# Meeting a strand edge and a greasy groove on a PIN domain nuclease

The target is a PIN domain nuclease from Caldicellulosiruptor, and the site asks a binder to do several jobs at once. One is to pair with an exposed strand, I115 to S118. Another is to fill the nonpolar surface beside it, formed by L4, V6, F31, Y40 and V117. Around these lie charged residues, including E34, E108, D114 and K112, which penalize a poorly matched neighbor. The binder is a minibinder that offers one helix and a small sheet.

Structures and shifts in binding alike are computed here; none has been measured.

Target sequence: MRRLRVYLDTSVISHLDHHDNPEYMQITRKFWEELKQGKYNIYISSAVITELNKCKEPKRSRLLEYMSQIEFTRIEINQQVLELAQKYVNECIILSRFFDDAVHIAVESINKCDILVSWNF

Starting binder sequence: MDPLFERKLRLALSVLRRGFPVVINHPVPVRGGEREIVIQMKRNPRTGSVRVVVRNGDRFRRYRRRNLEDAARLAREIIAAQ

Modelled complex:
Amino acid sequence: MRRLRVYLDTSVISHLDHHDNPEYMQITRKFWEELKQGKYNIYISSAVITELNKCKEPKRSRLLEYMSQIEFTRIEINQQVLELAQKYVNECIILSRFFDDAVHIAVESINKCDILVSWNF
Amino acid sequence: MDPLFERKLRLALSVLRRGFPVVINHPVPVRGGEREIVIQMKRNPRTGSVRVVVRNGDRFRRYRRRNLEDAARLAREIIAAQ
């Protein structure tokens, strides 16, 4: 039986060190302990690296340390993903302000991910 | 019975119990191929109630269930009806 493919968006990573909401931070850290067990194939958007580089120390170093604790596959948000997301908006009458939701669904569909975890729903 | 969906649902329920919203993406057969059904779930930690949004092609439907057990039953019924 193959491992389930779990996609994590930037919000999950950023909440590993998020003192403005310590309850969500602690939930995220406990979930991270489960992910370290290697039960799942983890997928993370390449945009996470861009967001980490914007963080000031010590948050940047803390988040990089958390990411080093798991193996993951980077998913590029490339032209194919953006074209599929635009098609979802065009065909499903999705308002342009929901384009980010369409991108997440497109990433999952193209990469055959089973589960998407995000704080943003 | 769809054993892959059951594995996805089991993980999704674990994630929901922790307090995360979750999305399940699952292919179902249609004439000429497959269609992805997208099931979004979010649990209210105060009441235990679960909001479920199901996207199937151009249509979406919203449901509310009183707990995770009822939400899981709904998700199974939706997939079984395909």

In the starting model, the binder's helix 1 lies over the nonpolar surface through L11 and V15. Its R7, K8 and R18 reach polar or acidic partners, and its strand 1 pairs with the target's strand edge through V23 and N25. This design is the first baseline.

## The strand edge and the helix face

Step 1 makes three replacements in the binder: N25R on strand 1, K42F on strand 2 and R62Q on strand 4. Judged against the baseline, the variant's predicted hold on the target is much looser. N25 pairs with the target's D114 through its backbone. R25 keeps that pairing and adds a salt bridge to E108, with packing on E108 and S109. K42 gives up a hydrogen bond to the backbone of F121, and F42 finds no lasting partner. Position 62 touches nothing before or after, while the binder's P21 loses W119. These modest losses don't account for so large a drop.

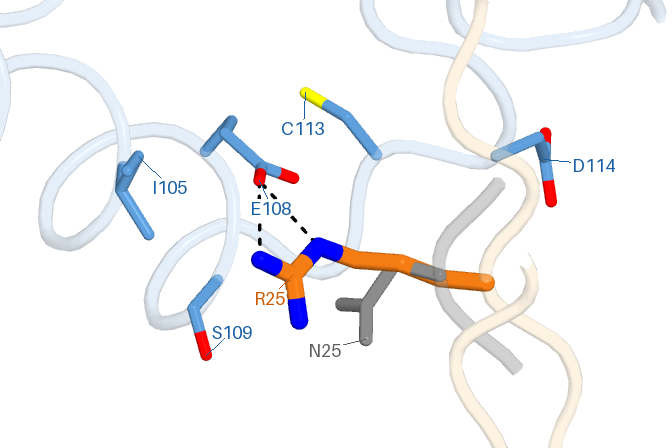
Close-up of N25R (old side chain gray, new one orange, target residues blue) with the target's I105, E108, S109, C113 and D114. Only one of the repeated predictions is pictured each time, with dashes for its possible hydrogen bonds; only those that persist from model to model count as bonds in the text.

Step 2 makes two replacements on helix 1, R7L and A12I. The computed affinity of the R7L/A12I variant, set against the baseline, comes out far behind. R7 packs on the target's M1 and L4 and hydrogen-bonds to the backbone of R2; L7 keeps only L4. I12 gains packing on I115, but V15, R18 and V23 each lose a contact elsewhere. A likely factor is that leucine, being nonpolar, cannot replace arginine's hydrogen bond, though A12I may share the blame.

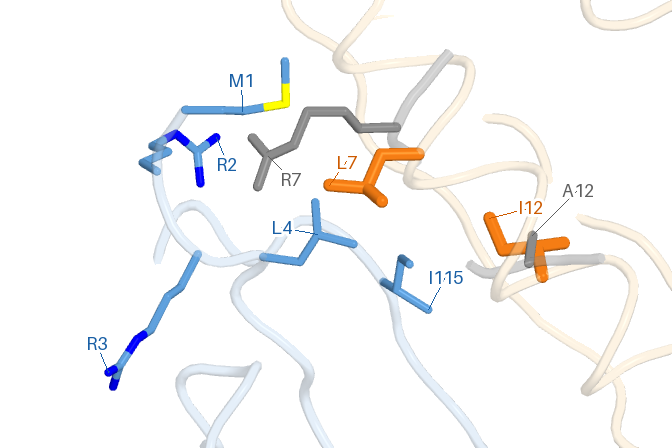
Close-up of R7L and A12I with the target's M1, R2, R3, L4 and I115.

Step 3 makes three replacements: L11F on helix 1, P21I at the start of strand 1 and R62Q on strand 4. Due to L11F/P21I/R62Q, the modelled interaction is reinforced. L11 packs on the target's L4, Y40 and I115; F11 holds these and extends to V6, F31 and V117. I21 gains a backbone hydrogen bond with S118 and still packs on W119 and F121. Position 62 again makes no steady contact. The larger aromatic ring plausibly covers more of the nonpolar surface, but the gain can't be divided among the replacements. All three are carried forward, so F11, I21 and Q62 belong to the new baseline.

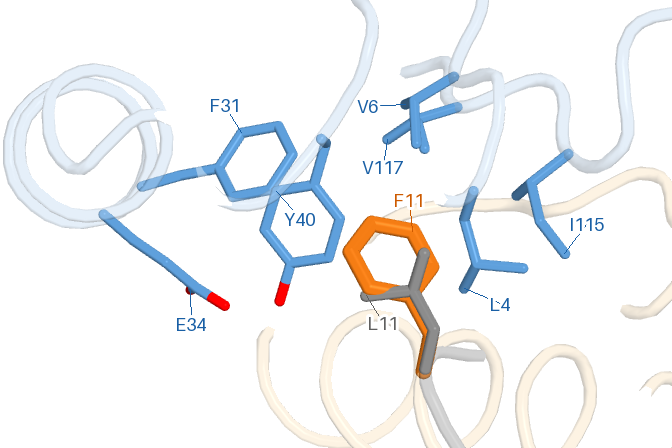
Close-up of L11F with the target's L4, V6, F31, E34, Y40, I115 and V117.

## The acidic edge beside strand 1

Step 4 combines L13R and V15L on helix 1 with N25R on strand 1. With L13R/V15L/N25R in place, the target is engaged about as well as by the baseline, according to the model. Position 13 faces no target residue either way. L15 keeps V15's packing on F31 and adds V117. R25 again forms a salt bridge with E108 and also hydrogen-bonds to the backbone of I105. Against that, K8, F11 and F20 each lose a contact, which may offset the gains. The baseline stays.

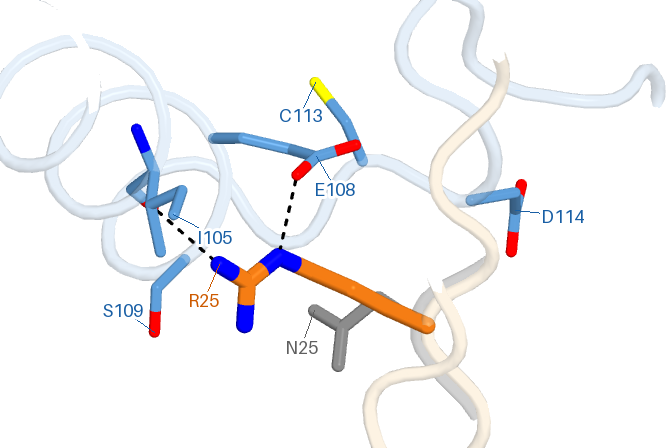
Close-up of N25R from step 4 with the target's I105, E108, S109, C113 and D114.

Step 5 pairs N25R with K42F. Versus the baseline, the N25R/K42F variant is probably an equally good binder. R25 adds its salt bridge to E108 while keeping the backbone pairing with D114. K42 has only a marginal contact with F121 in this baseline, and F42 has none, so little is at stake there. The binder's I24 lets go of I115. The same pair sits in the much weaker variant of step 1, so its effect seems to depend on the rest of the binder. The baseline is unchanged.

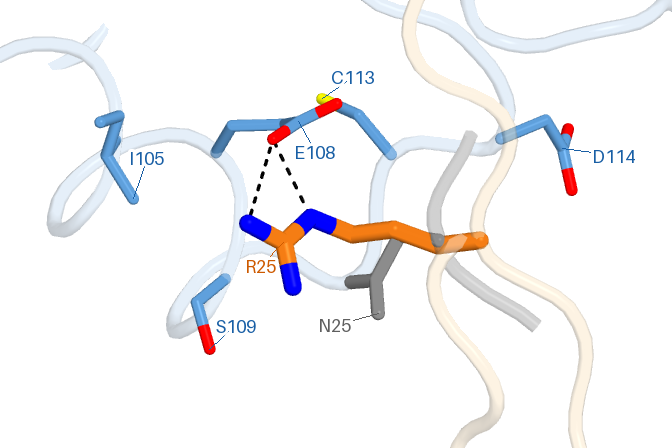
Close-up of N25R from step 5 with the target's I105, E108, S109, C113 and D114.

Step 6 pairs N25R with M41I on strand 2. When introduced into this binder, N25R/M41I is predicted to have almost no effect on binding to the target. R25 makes the E108 salt bridge, packs on S109 and hydrogen-bonds to the backbone of I105. Neither M41 nor I41 has a steady target contact. A salt bridge must repay the cost of stripping water from both charges, which may be why this one buys so little. The baseline stands.

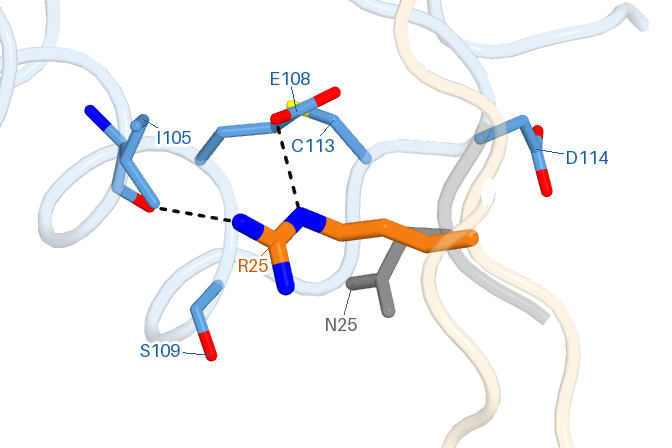
Close-up of N25R from step 6 with the target's I105, E108, S109, C113 and D114.

Step 7 makes V23I on strand 1 and E36H on strand 2. Judged against the baseline, the V23I/E36H variant's predicted hold on the target is neither clearly firmer nor looser. I23 keeps the backbone hydrogen bond with L116 and packing on it, but loses V23's contacts with E108 and F121. E36 grazes K112, and H36 grazes N111 instead. Valine and isoleucine are similar nonpolar side chains, which fits a level result. The baseline remains.

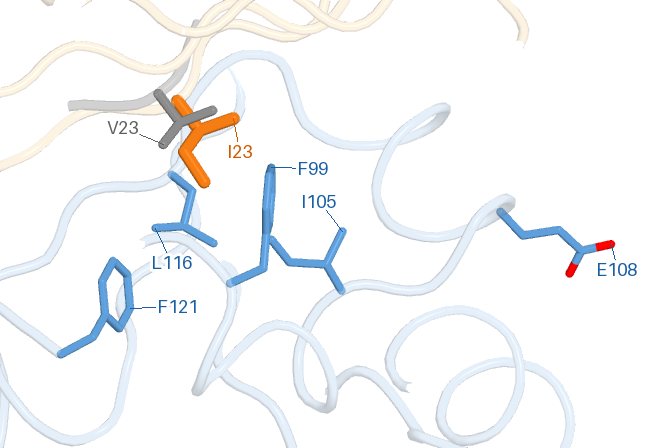
Close-up of V23I with the target's F99, I105, E108, L116 and F121.

## Helix 1 and the turn that follows

Step 8 makes F11M and A12R on helix 1 and E36A on strand 2. The computed affinity of the F11M/A12R/E36A variant, set against the baseline, comes out far behind. M11 keeps L4, F31, Y40 and I115 but loses V6 and V117. R12 packs on I115 and hydrogen-bonds to the backbone of D114, while A36 packs on Y88. Meanwhile N25 loses its backbone pairing with D114. That lost pairing may contribute, but no single replacement can be blamed, and the baseline stays.

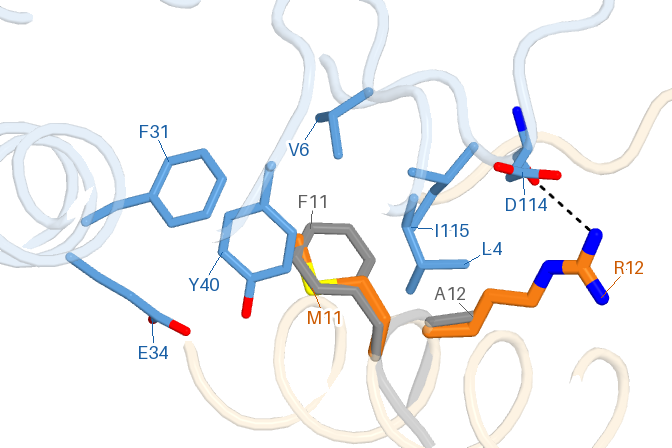
Close-up of F11M and A12R with the target's L4, V6, F31, E34, Y40, D114 and I115.

Step 9 combines R7E on helix 1, I21P on strand 1 and K42F on strand 2. Due to R7E/I21P/K42F, the modelled interaction is undermined. E7 keeps packing on L4 but loses M1 and the hydrogen bond to the backbone of R2. P21 still packs on W119 and F121, yet gives up I21's backbone hydrogen bond with S118. F42 makes no steady contact. The lost hydrogen bonds at positions 7 and 21 are the likeliest reason, though their shares can't be separated. The baseline is kept.

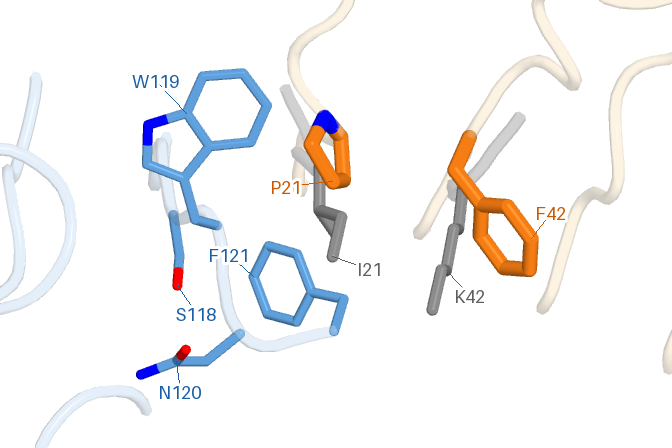
Close-up of I21P and K42F with the target's S118, W119, N120 and F121.

Step 10 makes R18M at the end of helix 1 and G19N in the following loop. With R18M/G19N in place, the target is engaged about as well as by the baseline, as far as the model can tell. R18 forms a salt bridge with E34; M18 drops it and packs on I27, K30 and F31. Nonpolar packing seems to compensate for the lost charge pair. Both G19 and N19 only brush W119. The baseline holds.

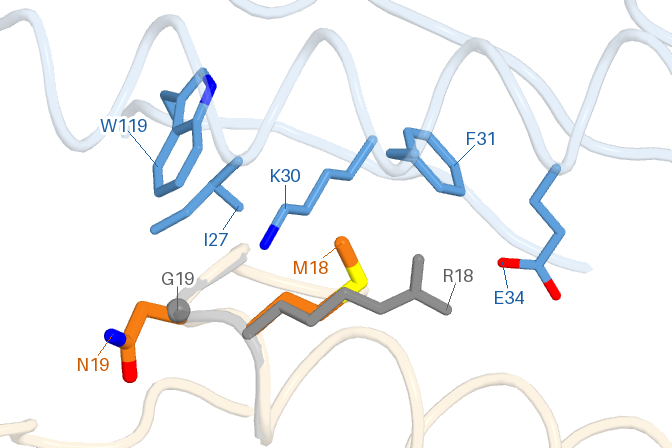
Close-up of R18M and G19N with the target's I27, K30, F31, E34 and W119.

Step 11 pairs R7F on helix 1 with V23P on strand 1. Versus the baseline, the R7F/V23P variant is probably much the weaker binder. F7 keeps L4 but loses M1 and the hydrogen bond to the backbone of R2. P23 retains the backbone hydrogen bond with L116 but no longer packs on E108 or F121. Nearby, I21 and Q40 also let go of F121. An aromatic ring cannot stand in for arginine's hydrogen bond, a plausible part of the loss. The baseline stays.

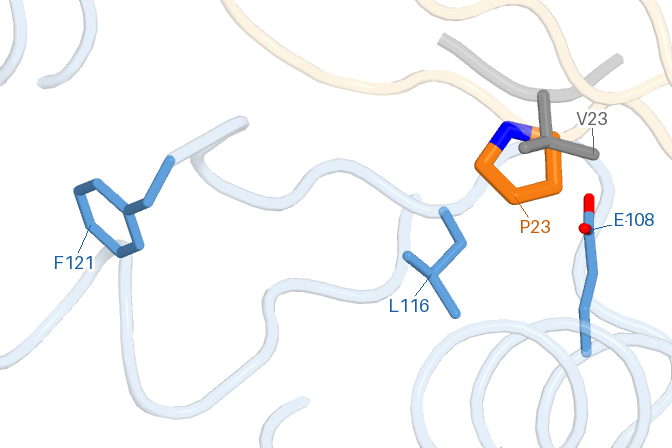
Close-up of V23P with the target's E108, L116 and F121.

Step 12 makes P3A near the start of helix 1 and G19A in the loop. When introduced into this binder, P3A/G19A is expected to have little or no effect on binding to the target. Both P3 and A3 make only glancing contact with M1. A19 packs on W119 where G19 merely brushes it, but alanine's small methyl group offers little extra surface. The baseline is unchanged.

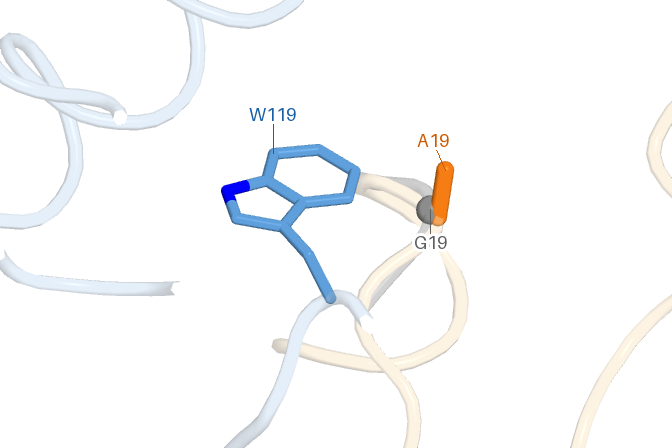
Close-up of G19A with the target's W119.

Step 13 pairs R18Q on helix 1 with N25R on strand 1. Judged against the baseline, the R18Q/N25R variant's predicted hold on the target is about the same. Q18 is uncharged and exchanges the salt bridge with E34 for a hydrogen bond to it. R25 adds its salt bridge with E108 and keeps the D114 pairing. One charge pair goes and another arrives, which may explain the balance. The baseline stands.

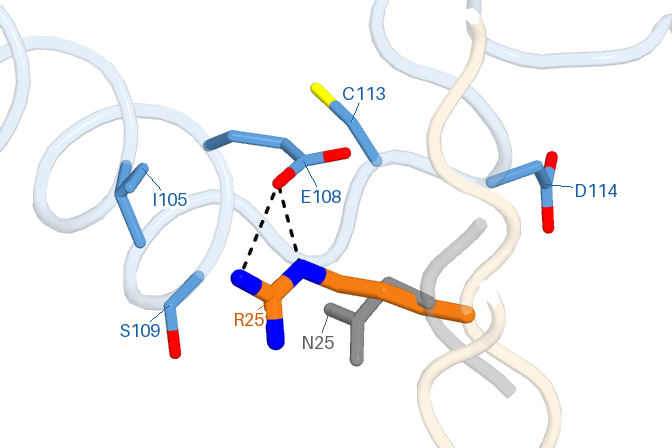
Close-up of N25R from step 13 with the target's I105, E108, S109, C113 and D114.

Step 14 pairs F11M on helix 1 with V23L on strand 1. The computed affinity of the F11M/V23L variant, set against the baseline, comes out roughly even. M11 loses only V117 among F11's partners, and L23 keeps the backbone hydrogen bond with L116 and packing on F121. Both newcomers are nonpolar, in keeping with the surface they meet. The result also makes F11M an unlikely sole cause of the large drop in step 8. The baseline remains.

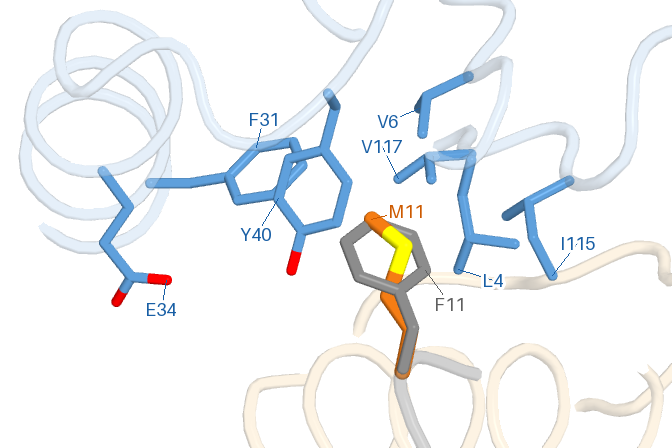
Close-up of F11M with the target's L4, V6, F31, E34, Y40, I115 and V117.

Step 15 combines V15L, N25R and K42F. Due to V15L/N25R/K42F, the modelled interaction is essentially undisturbed. L15 adds V117 to F31, and R25 adds the E108 salt bridge, while F42 again finds no steady partner. K8, F11 and F20 each lose a contact. Gains and losses may simply cancel, and the baseline stays.

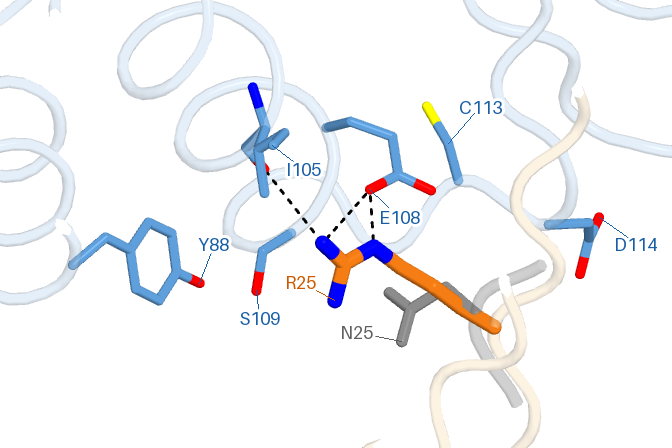
Close-up of N25R from step 15 with the target's Y88, I105, E108, S109, C113 and D114.

Step 16 pairs F11L on helix 1 with F20D in the loop. With F11L/F20D in place, the target is predicted to be engaged worse than by the baseline. L11 loses V6, F31 and V117. F20 packs on V12, I27, F31, V117 and W119; D20 leaves them all for N120 and F121, with a hydrogen bond to the backbone of F121. A charged aspartate is a poor substitute for phenylalanine on such a nonpolar surface, though F11L may add to the loss. The baseline is kept.

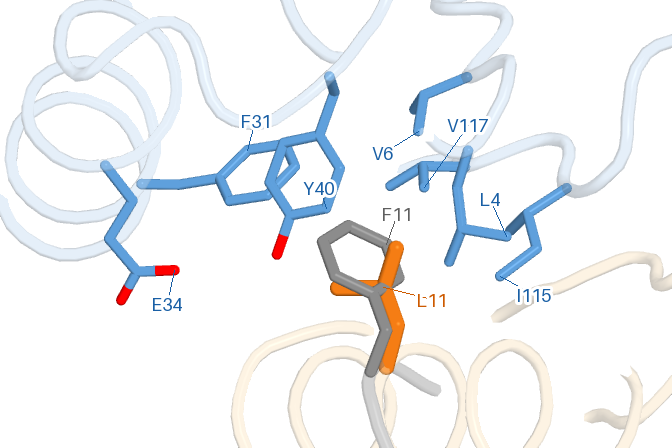
Close-up of F11L with the target's L4, V6, F31, E34, Y40, I115 and V117.

## Strand 2 and its neighbors

Step 17 combines V15L and N25R with R43L on strand 2. Versus the baseline, the V15L/N25R/R43L variant is probably an equally good binder. L15 and R25 make their familiar additions, V117 and E108, while K8, F11 and F20 again give up contacts. Position 43 has no steady target contact with either side chain, so it offers no evident route to a change. The baseline stands.

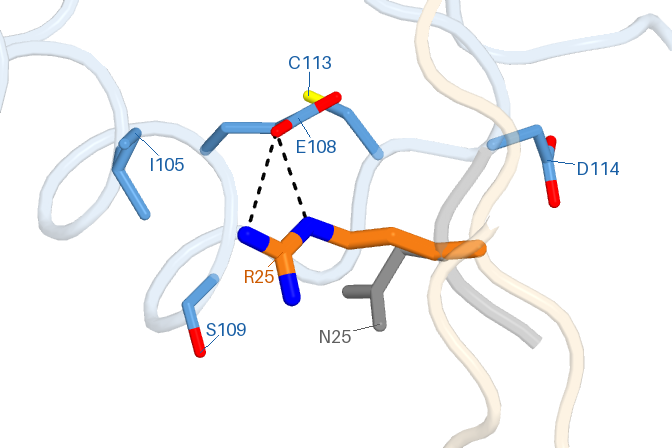
Close-up of N25R from step 17 with the target's I105, E108, S109, C113 and D114.

Step 18 makes two neighboring replacements on strand 2, M41I and K42F. When introduced into this binder, M41I/K42F is predicted to improve binding to the target. F42 now packs on I93, I105 and F121, where K42 barely meets F121. I41, like M41, touches nothing steadily. Nearby, Q40 gains a hydrogen bond to Y88 and N25 gains packing on S109, while F11 loses V117. The aromatic ring's new nonpolar contacts are a reasonable explanation, but M41I may help indirectly. Both replacements are carried forward.

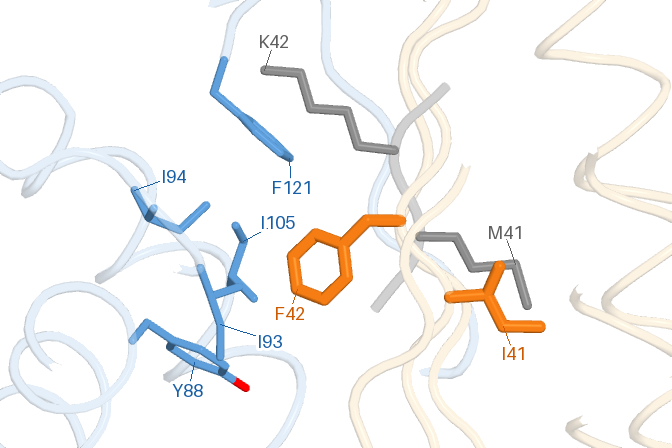
Close-up of K42F and M41I, the old binder laid onto the new pose, with the target's Y88, I93, I94, I105 and F121.

## The finished interface

The overall best is therefore the starting binder with L11F/P21I/M41I/K42F/R62Q, predicted to bind far better than the start.

Final binder sequence: MDPLFERKLRFALSVLRRGFIVVINHPVPVRGGEREIVIQIFRNPRTGSVRVVVRNGDRFRQYRRRNLEDAARLAREIIAAQ

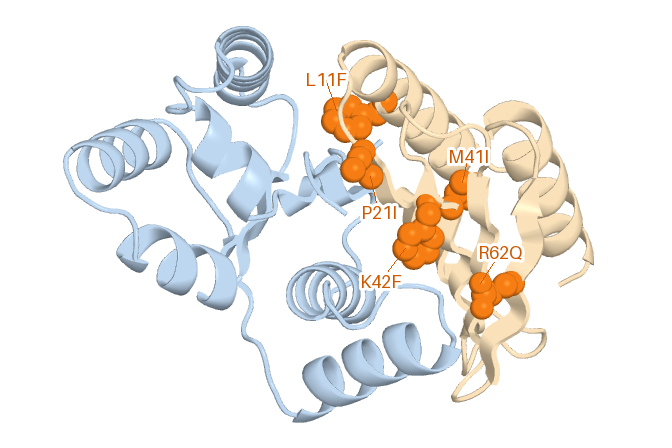
The whole final complex, target pale blue and binder pale orange, with the side chains that differ from the start as orange spheres.

## What this target wants from a binder

The predictions favor a large nonpolar side chain at position 11, facing L4, F31, Y40 and I115. Phenylalanine serves in the best design, and methionine may be tolerated. Position 20 also favors an aromatic residue, since aspartate abandons the nonpolar surface in a weaker variant. Position 15 accepts valine or leucine.

Arginine looks valuable at position 7: leucine, glutamate and phenylalanine all lose its hydrogen bond to R2 and all appear in weaker variants, though never alone. Position 12 is best left as alanine, because isoleucine and arginine both occur in much weaker combinations.

Along the strand edge, the predictions favor isoleucine over proline at 21, and valine, isoleucine or leucine at 23. Proline at 23 is a risk, though it was tried only alongside R7F. At 25, asparagine suffices; arginine's salt bridge with E108 never yields a predicted gain. Position 18 is similarly forgiving, accepting arginine, methionine or glutamine.

Phenylalanine at 42 is favored when it reaches I93, I105 and F121, as it does alongside I41; elsewhere it finds no steady partner. The broader lesson is to fill the nonpolar surface, keep the strand pairing and R7's hydrogen bond, and not assume that an added charge pair will strengthen binding.